# A Minibinder for a Cobalamin-Dependent Protein, Residue by Residue

The target is a cobalamin-dependent protein from Chloroflexota bacterium.

Target sequence: MSELIASMTNLEENEVLTIVRQRVELGDDPMSLLEECRAGMAVVGDLFQKREYFLGELMMCGEIFKQAMAIIEPRLTGKARTTTIGRMVLGTVKGDIHNIGKDFVAGLLRIHGFEVFDLGTDVEPELFAEKAAETGAPIVGMSGLITPSFEWMKETVKAIERRNLRDRVRVIIGGGITIKQVQDYVGADAFTRDAAEGVEICKRFLEEVKR
Starting binder sequence: SALEEMIEELLENGIIDEDTYEELTSASNSEKVDILADLLKEYAEELEEGPDPFVEFAFYMLAIAFIEALFDLANQ

Every structure and every effect on binding described here is computed; none of it has been measured at the bench.

1. Q: Explain what A63E, a swap on the binder's fourth helix, does to the binding of the binder.

A: It is predicted to impair binding, so the starting design remains the baseline. Ala63 is a small nonpolar residue resting against the target's Phe48. With Glu63 in its place, the model no longer settles on a trustworthy placement of the binder, so there are no new contacts to read. A likely reason is that a larger, charged side chain suits a spot beside an aromatic ring poorly.

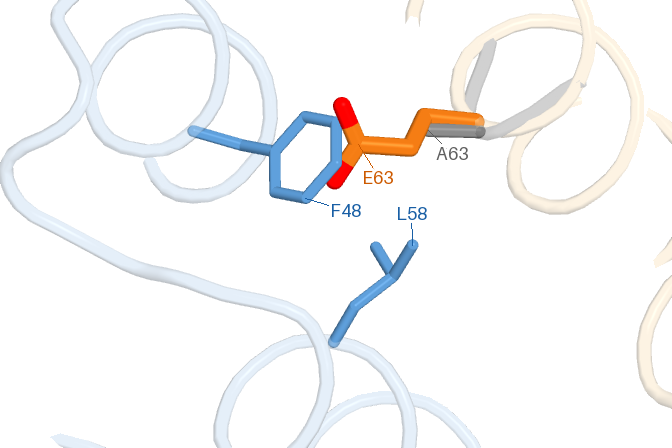
A63E laid onto the earlier design's pose, with the old side chain in gray, the new one in orange and the target's Phe48 and Leu58 in blue. In every panel, a dashed line is a polar contact in that particular model; a bond that most other predictions lack is treated as absent in the text.

2. Q: What consequence does E56D, also on the fourth helix, have for the binding of the binder to the target?

A: Binding is expected to become weaker, and the baseline stays as it is. Glu56 forms a salt bridge with the target's Arg51. Asp56 carries the same negative charge on a shorter side chain, but the model again gives no dependable pose, so the fate of that salt bridge is unknown. Shorter reach toward Arg51 may be the problem, though this is only a guess.

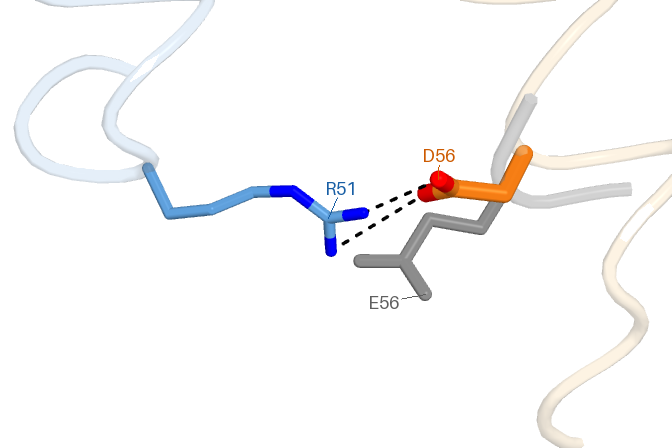
E56D, shown with the target's Arg51.

3. Q: What is the expected binding outcome of I64L, one turn of helix further along from position 60?

A: Probably improved binding, and this variant becomes the new baseline. Ile64 sits against the target's Phe104 and Gly107. Leu64 keeps both and adds Leu108 and Ile111. Elsewhere, the binder's Met6 now touches Arg110, Leu40 touches Leu58 and Ala44 touches Leu55, while Leu73 lets go of Lys66. The two side chains are equally nonpolar and similar in size, so the gain probably comes from leucine's different shape, which meets more of this nonpolar surface.

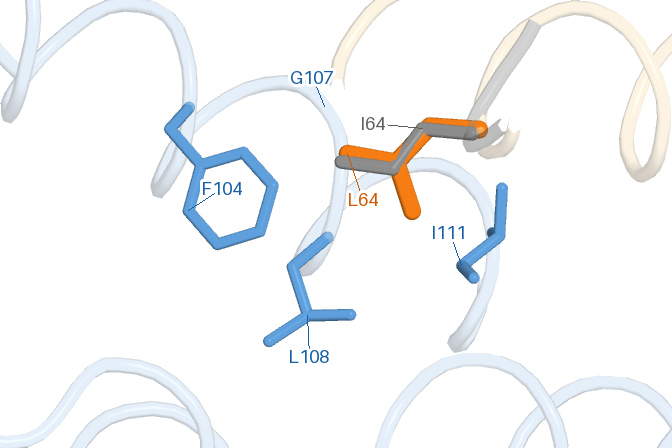
I64L, shown with the target's Phe104, Gly107, Leu108 and Ile111.

4. Q: Is Y60D, on the same helix and now tested on top of I64L, a neutral change as far as binding goes?

A: No, it's predicted to be beneficial, and the baseline now carries both I64L and Y60D. Tyr60 lies against the target's Phe48 and Phe104 and makes a hydrogen bond to Arg51. Asp60 still touches both rings and forms a salt bridge with Arg51. In exchange, the binder's Glu56 loses its own salt bridge with that arginine, and Asn75 picks up a contact with Arg81. The likely advantage is an acid placed where it can pair with a positive charge.

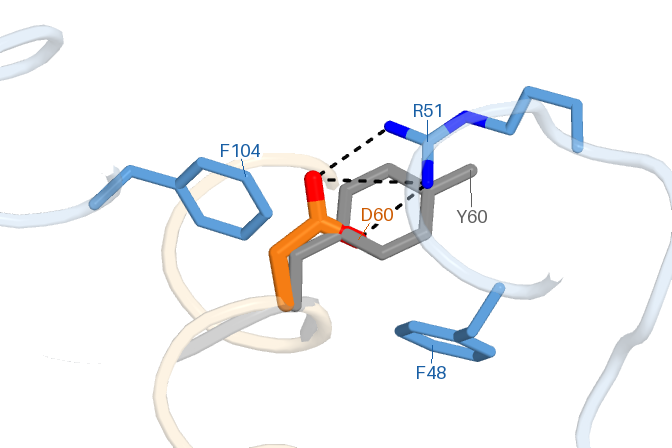
Y60D, shown with the target's Phe48, Arg51 and Phe104.

5. Q: Explain what F59Y, right next to Asp60, does to the binding of the binder.

A: It is predicted to enhance binding, and F59Y joins I64L and Y60D in the baseline. Phe59 packs against the target's Phe48 and Leu55. Tyr59 stays on Phe48 and exchanges its packing on Leu55 for a hydrogen bond to that residue's backbone. Two other contacts disappear: the binder's Ala44 with Leu55, and Asp60 with Phe48. Tyrosine probably helps by keeping the aromatic ring while adding a polar group that finds a partner.

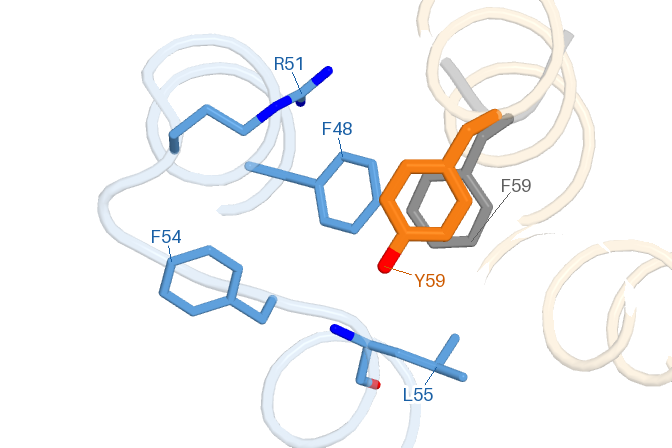
F59Y, shown with the target's Phe48, Arg51, Phe54 and Leu55.

6. Q: What consequence does E68Q, further along the fourth helix, have for the binding of the binder to the target?

A: None that the prediction can distinguish; binding is expected to be about unchanged, and the baseline keeps Glu68. Glu68 only grazes the target's Arg110 and Ile111, and Gln68 does the same. Nearby, the binder's Phe71 gains a contact with Phe65 while Leu70 loses one with Gly62. Removing the negative charge probably matters little because the side chain is so lightly engaged.

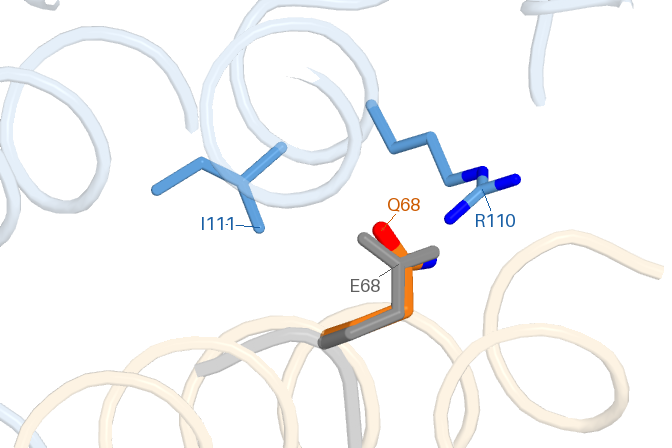
E68Q, shown with the target's Arg110 and Ile111.

7. Q: What is the expected binding outcome of Y59H, which alters the tyrosine now in the baseline?

A: Probably diminished binding, so Tyr59 stays. In the baseline, Tyr59 packs on the target's Phe48 and hydrogen-bonds to the backbone of Leu55. His59 keeps the contact with Phe48 but not the hydrogen bond, while the binder's Asn75 gains a contact with Ala80. The lost hydrogen bond is a plausible cause, as is histidine's smaller, more polar ring.

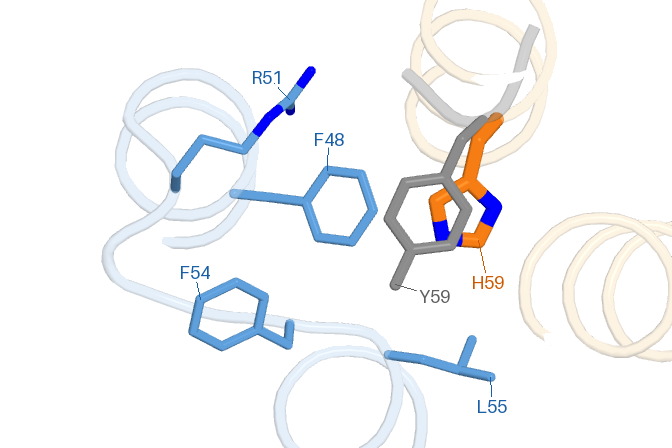
Y59H, shown with the target's Phe48, Arg51, Phe54 and Leu55.

8. Q: Is E9Y, on the binder's first helix, a neutral change as far as binding goes?

A: No, it's predicted to be detrimental, and the baseline keeps Glu9. That residue has a mixed position: it forms a salt bridge with the target's Arg110 but lies near two acids, Asp103 and Asp118, whose charge matches its own. Tyr9 gives up the salt bridge and instead packs on and hydrogen-bonds to Asp103. Around it, the binder's Ala2 and Glu5 lose their packing on Arg110, and Asn13 loses its hydrogen bond to Asn99, though Asp34 gains a salt bridge with Lys66. It seems that losing the charge pairing with Arg110 costs more than easing the repulsion returns.

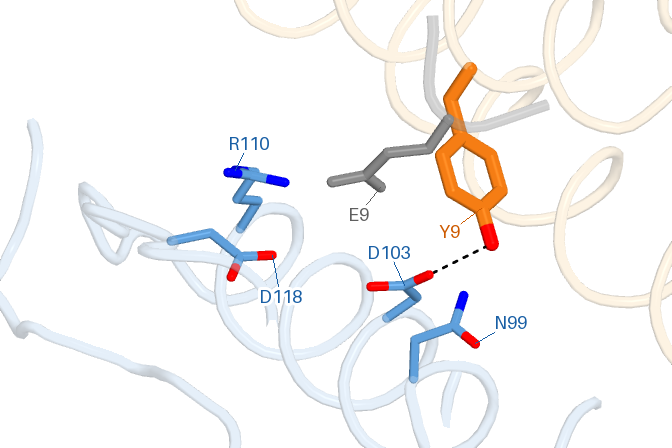
E9Y, shown with the target's Asn99, Asp103, Arg110 and Asp118.

9. Q: Explain what A74P, in the loop after the fourth helix, does to the binding of the binder.

A: It is predicted to enhance binding, and the baseline now holds I64L, Y60D, F59Y and A74P. Ala74 touches the target's Leu34, Phe65 and Met69. Pro74 keeps Leu34 and Met69 and trades Phe65 for Ala80. The binder's Glu5 loses its packing on Arg110, and Leu70 loses its contact with Lys66. The number of contacts at this position does not grow, so the reason is uncertain; proline's larger nonpolar surface may suit these nonpolar neighbors better.

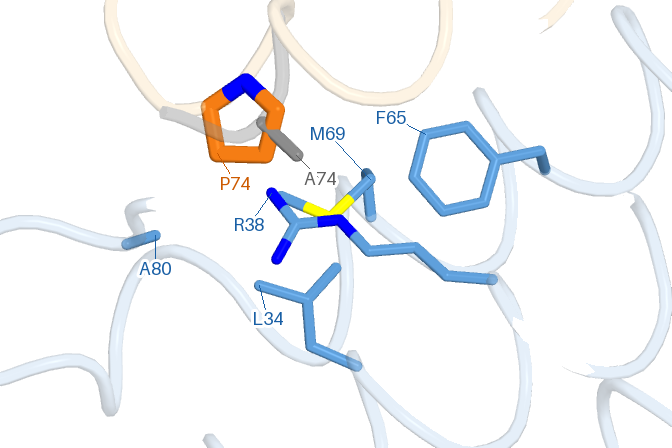
A74P, shown with the target's Leu34, Arg38, Phe65, Met69 and Ala80.

10. Q: What consequence does F57M, near the start of the fourth helix, have for the binding of the binder to the target?

A: None to speak of; binding is predicted to stay about the same, and the baseline keeps Phe57. Phe57 packs on the target's Ile100, and Met57 does too, adding Phe104. On the first helix, the binder's Glu9 touches Asp103, Asn13 touches Ile100, and Glu12 comes near Asp103, an unfavorable meeting of like charges. Both side chains are large and nonpolar, which may be all this position asks for.

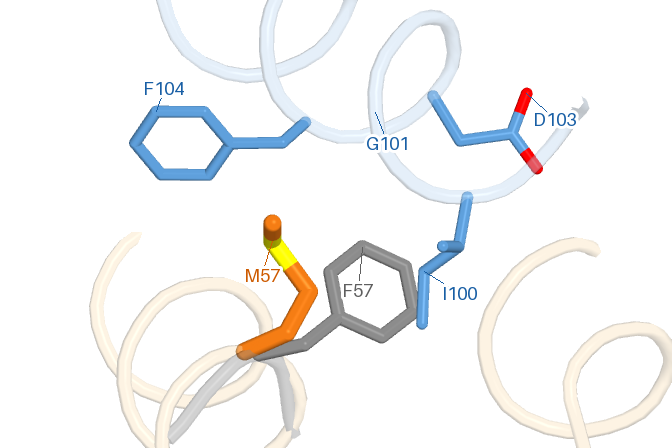
F57M, shown with the target's Ile100, Gly101, Asp103 and Phe104.

11. Q: What is the expected binding outcome of L64S, which revisits the leucine brought in by I64L?

A: Probably much diminished binding, and Leu64 stays in the baseline. Leu64 packs on the target's Phe104, Gly107, Leu108 and Ile111. Ser64 manages only slight contact with Ile100, Asp103 and Phe104. The first helix is disturbed as well: the binder's Met6 loses its packing on Arg110, and Glu9 loses its salt bridge there, along with its unfavorable closeness to Asp118. Asp34 gains a salt bridge with Lys66. Serine is probably too small and too polar to cover this nonpolar patch.

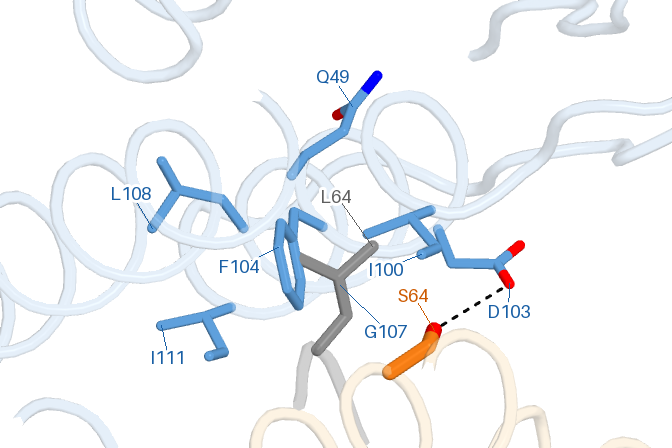
L64S, shown with the target's Gln49, Ile100, Asp103, Phe104, Gly107, Leu108 and Ile111.

12. Q: Is F66V, two residues further on, a neutral change as far as binding goes?

A: No, it's predicted to be strongly detrimental, and the baseline keeps Phe66. The phenylalanine packs on both Leu58 and Met59 of the target, whereas Val66 reaches only Leu58. Both side chains are nonpolar, so the likely difference is size: valine fills much less space than an aromatic ring.

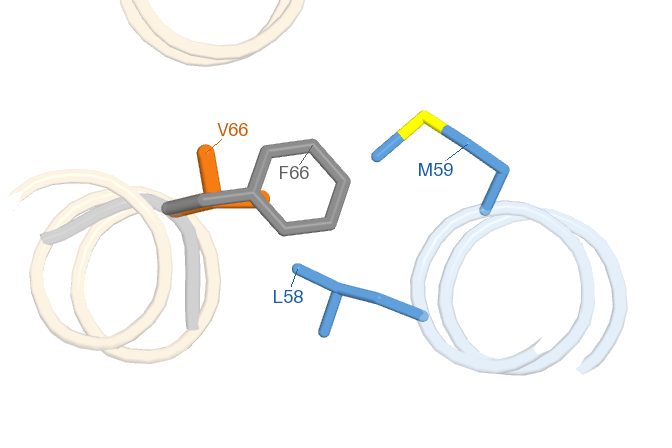
F66V, shown with the target's Leu58 and Met59.

13. Q: Explain what L40M, on the binder's third helix, does to the binding of the binder.

A: It is predicted to impair binding, so Leu40 remains in the baseline. Leu40 packs on the target's Leu58. Met40 keeps that contact and adds Phe48 and Leu55, which would seem to favor it. The contacts therefore do not explain the result, and it serves as a reminder that touching more residues is not the same as binding better.

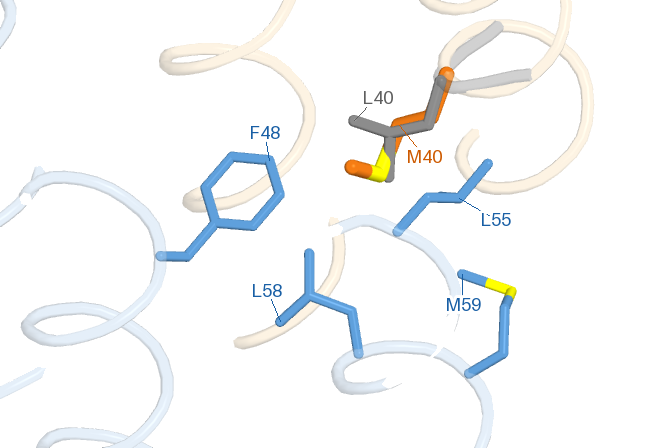
L40M, shown with the target's Phe48, Leu55, Leu58 and Met59.

14. Q: What consequence does M6L, on the first helix, have for the binding of the binder to the target?

A: Binding is expected to become weaker, and the baseline keeps Met6. Met6 packs on the target's Gly107 and Arg110, while Leu6 makes only light contact with Gly107. Two neighbors gain something: the binder's Glu5 packs on Arg110 and Glu68 on Ile111. Those gains do not appear to compensate, perhaps because leucine's shorter side chain cannot reach as far as methionine's.

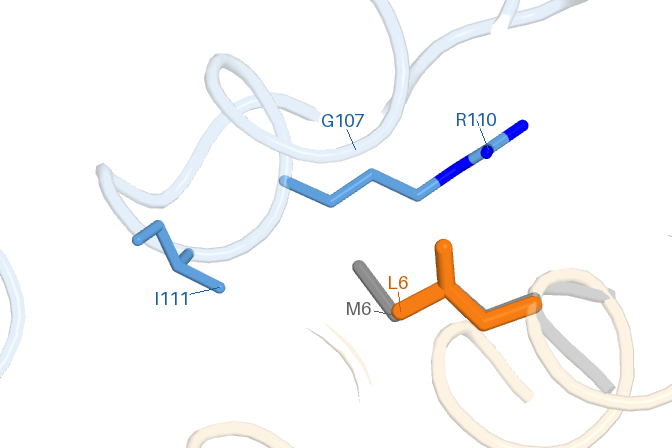
M6L, shown with the target's Gly107, Arg110 and Ile111.

15. Q: What is the expected binding outcome of L64Y, another swap at position 64?

A: Probably diminished binding, and the baseline keeps Leu64. Tyr64 packs on the same four target residues as Leu64: Phe104, Gly107, Leu108 and Ile111. The only listed loss is the contact between the binder's Met61 and Phe104. The contacts explain little here, though a bulkier side chain with a polar group may be less at home in this nonpolar setting.

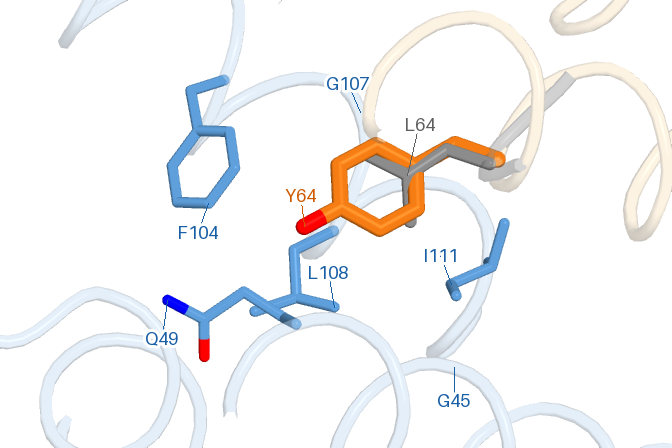
L64Y, shown with the target's Gly45, Gln49, Phe104, Gly107, Leu108 and Ile111.

The best design overall is the baseline reached with A74P. It differs from the start by F59Y, Y60D, I64L and A74P, and is predicted to bind far better.

Final binder sequence: SALEEMIEELLENGIIDEDTYEELTSASNSEKVDILADLLKEYAEELEEGPDPFVEFAYDMLALAFIEALFDLPNQ

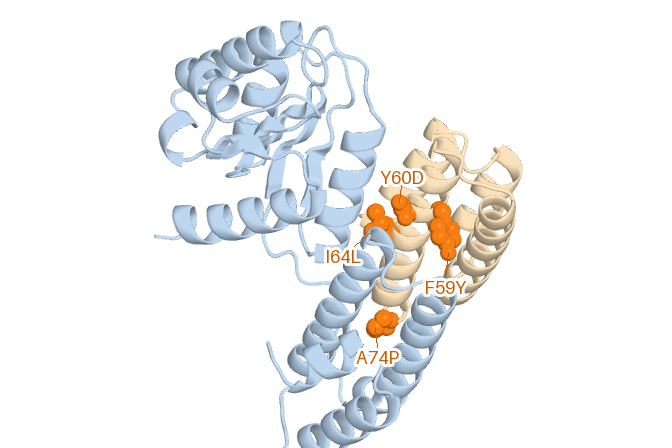
The whole final complex, with the target in pale blue, the binder in pale orange and the side chains that differ from the start as orange spheres.

What does this target want from a binder? The predictions favor a fourth helix that presents a mostly nonpolar face. Position 64 carries much of the interface and does best with leucine, ahead of isoleucine and tyrosine and far ahead of serine. Position 66 calls for a large aromatic side chain, since valine is predicted to cost a great deal. Position 57 accepts either phenylalanine or methionine, and position 63 is better left small and uncharged than given a glutamate.

Polar groups pay off where they have a partner. Arg51 of the target favors an acid at position 60, and Arg110 favors keeping Glu9 on the first helix despite the acids nearby. Shortening Glu56 is predicted to hurt, but that was tested before Asp60 took over the salt bridge with Arg51, so its present importance is unclear. At position 59, tyrosine is favored over both phenylalanine and histidine. Its hydrogen bond to Leu55 may contribute, but that bond is not among the final model's contacts, so the explanation stays tentative.

At the edges, methionine is favored over leucine at position 6, leucine over methionine at position 40, and proline over alanine at position 74, the last two without a clear explanation from contacts. Position 68 seems indifferent to whether it holds glutamate or glutamine. The main things to avoid are small or polar side chains against the nonpolar patch, a charge beside Phe48 without a partner, and the loss of an acid that pairs with an arginine.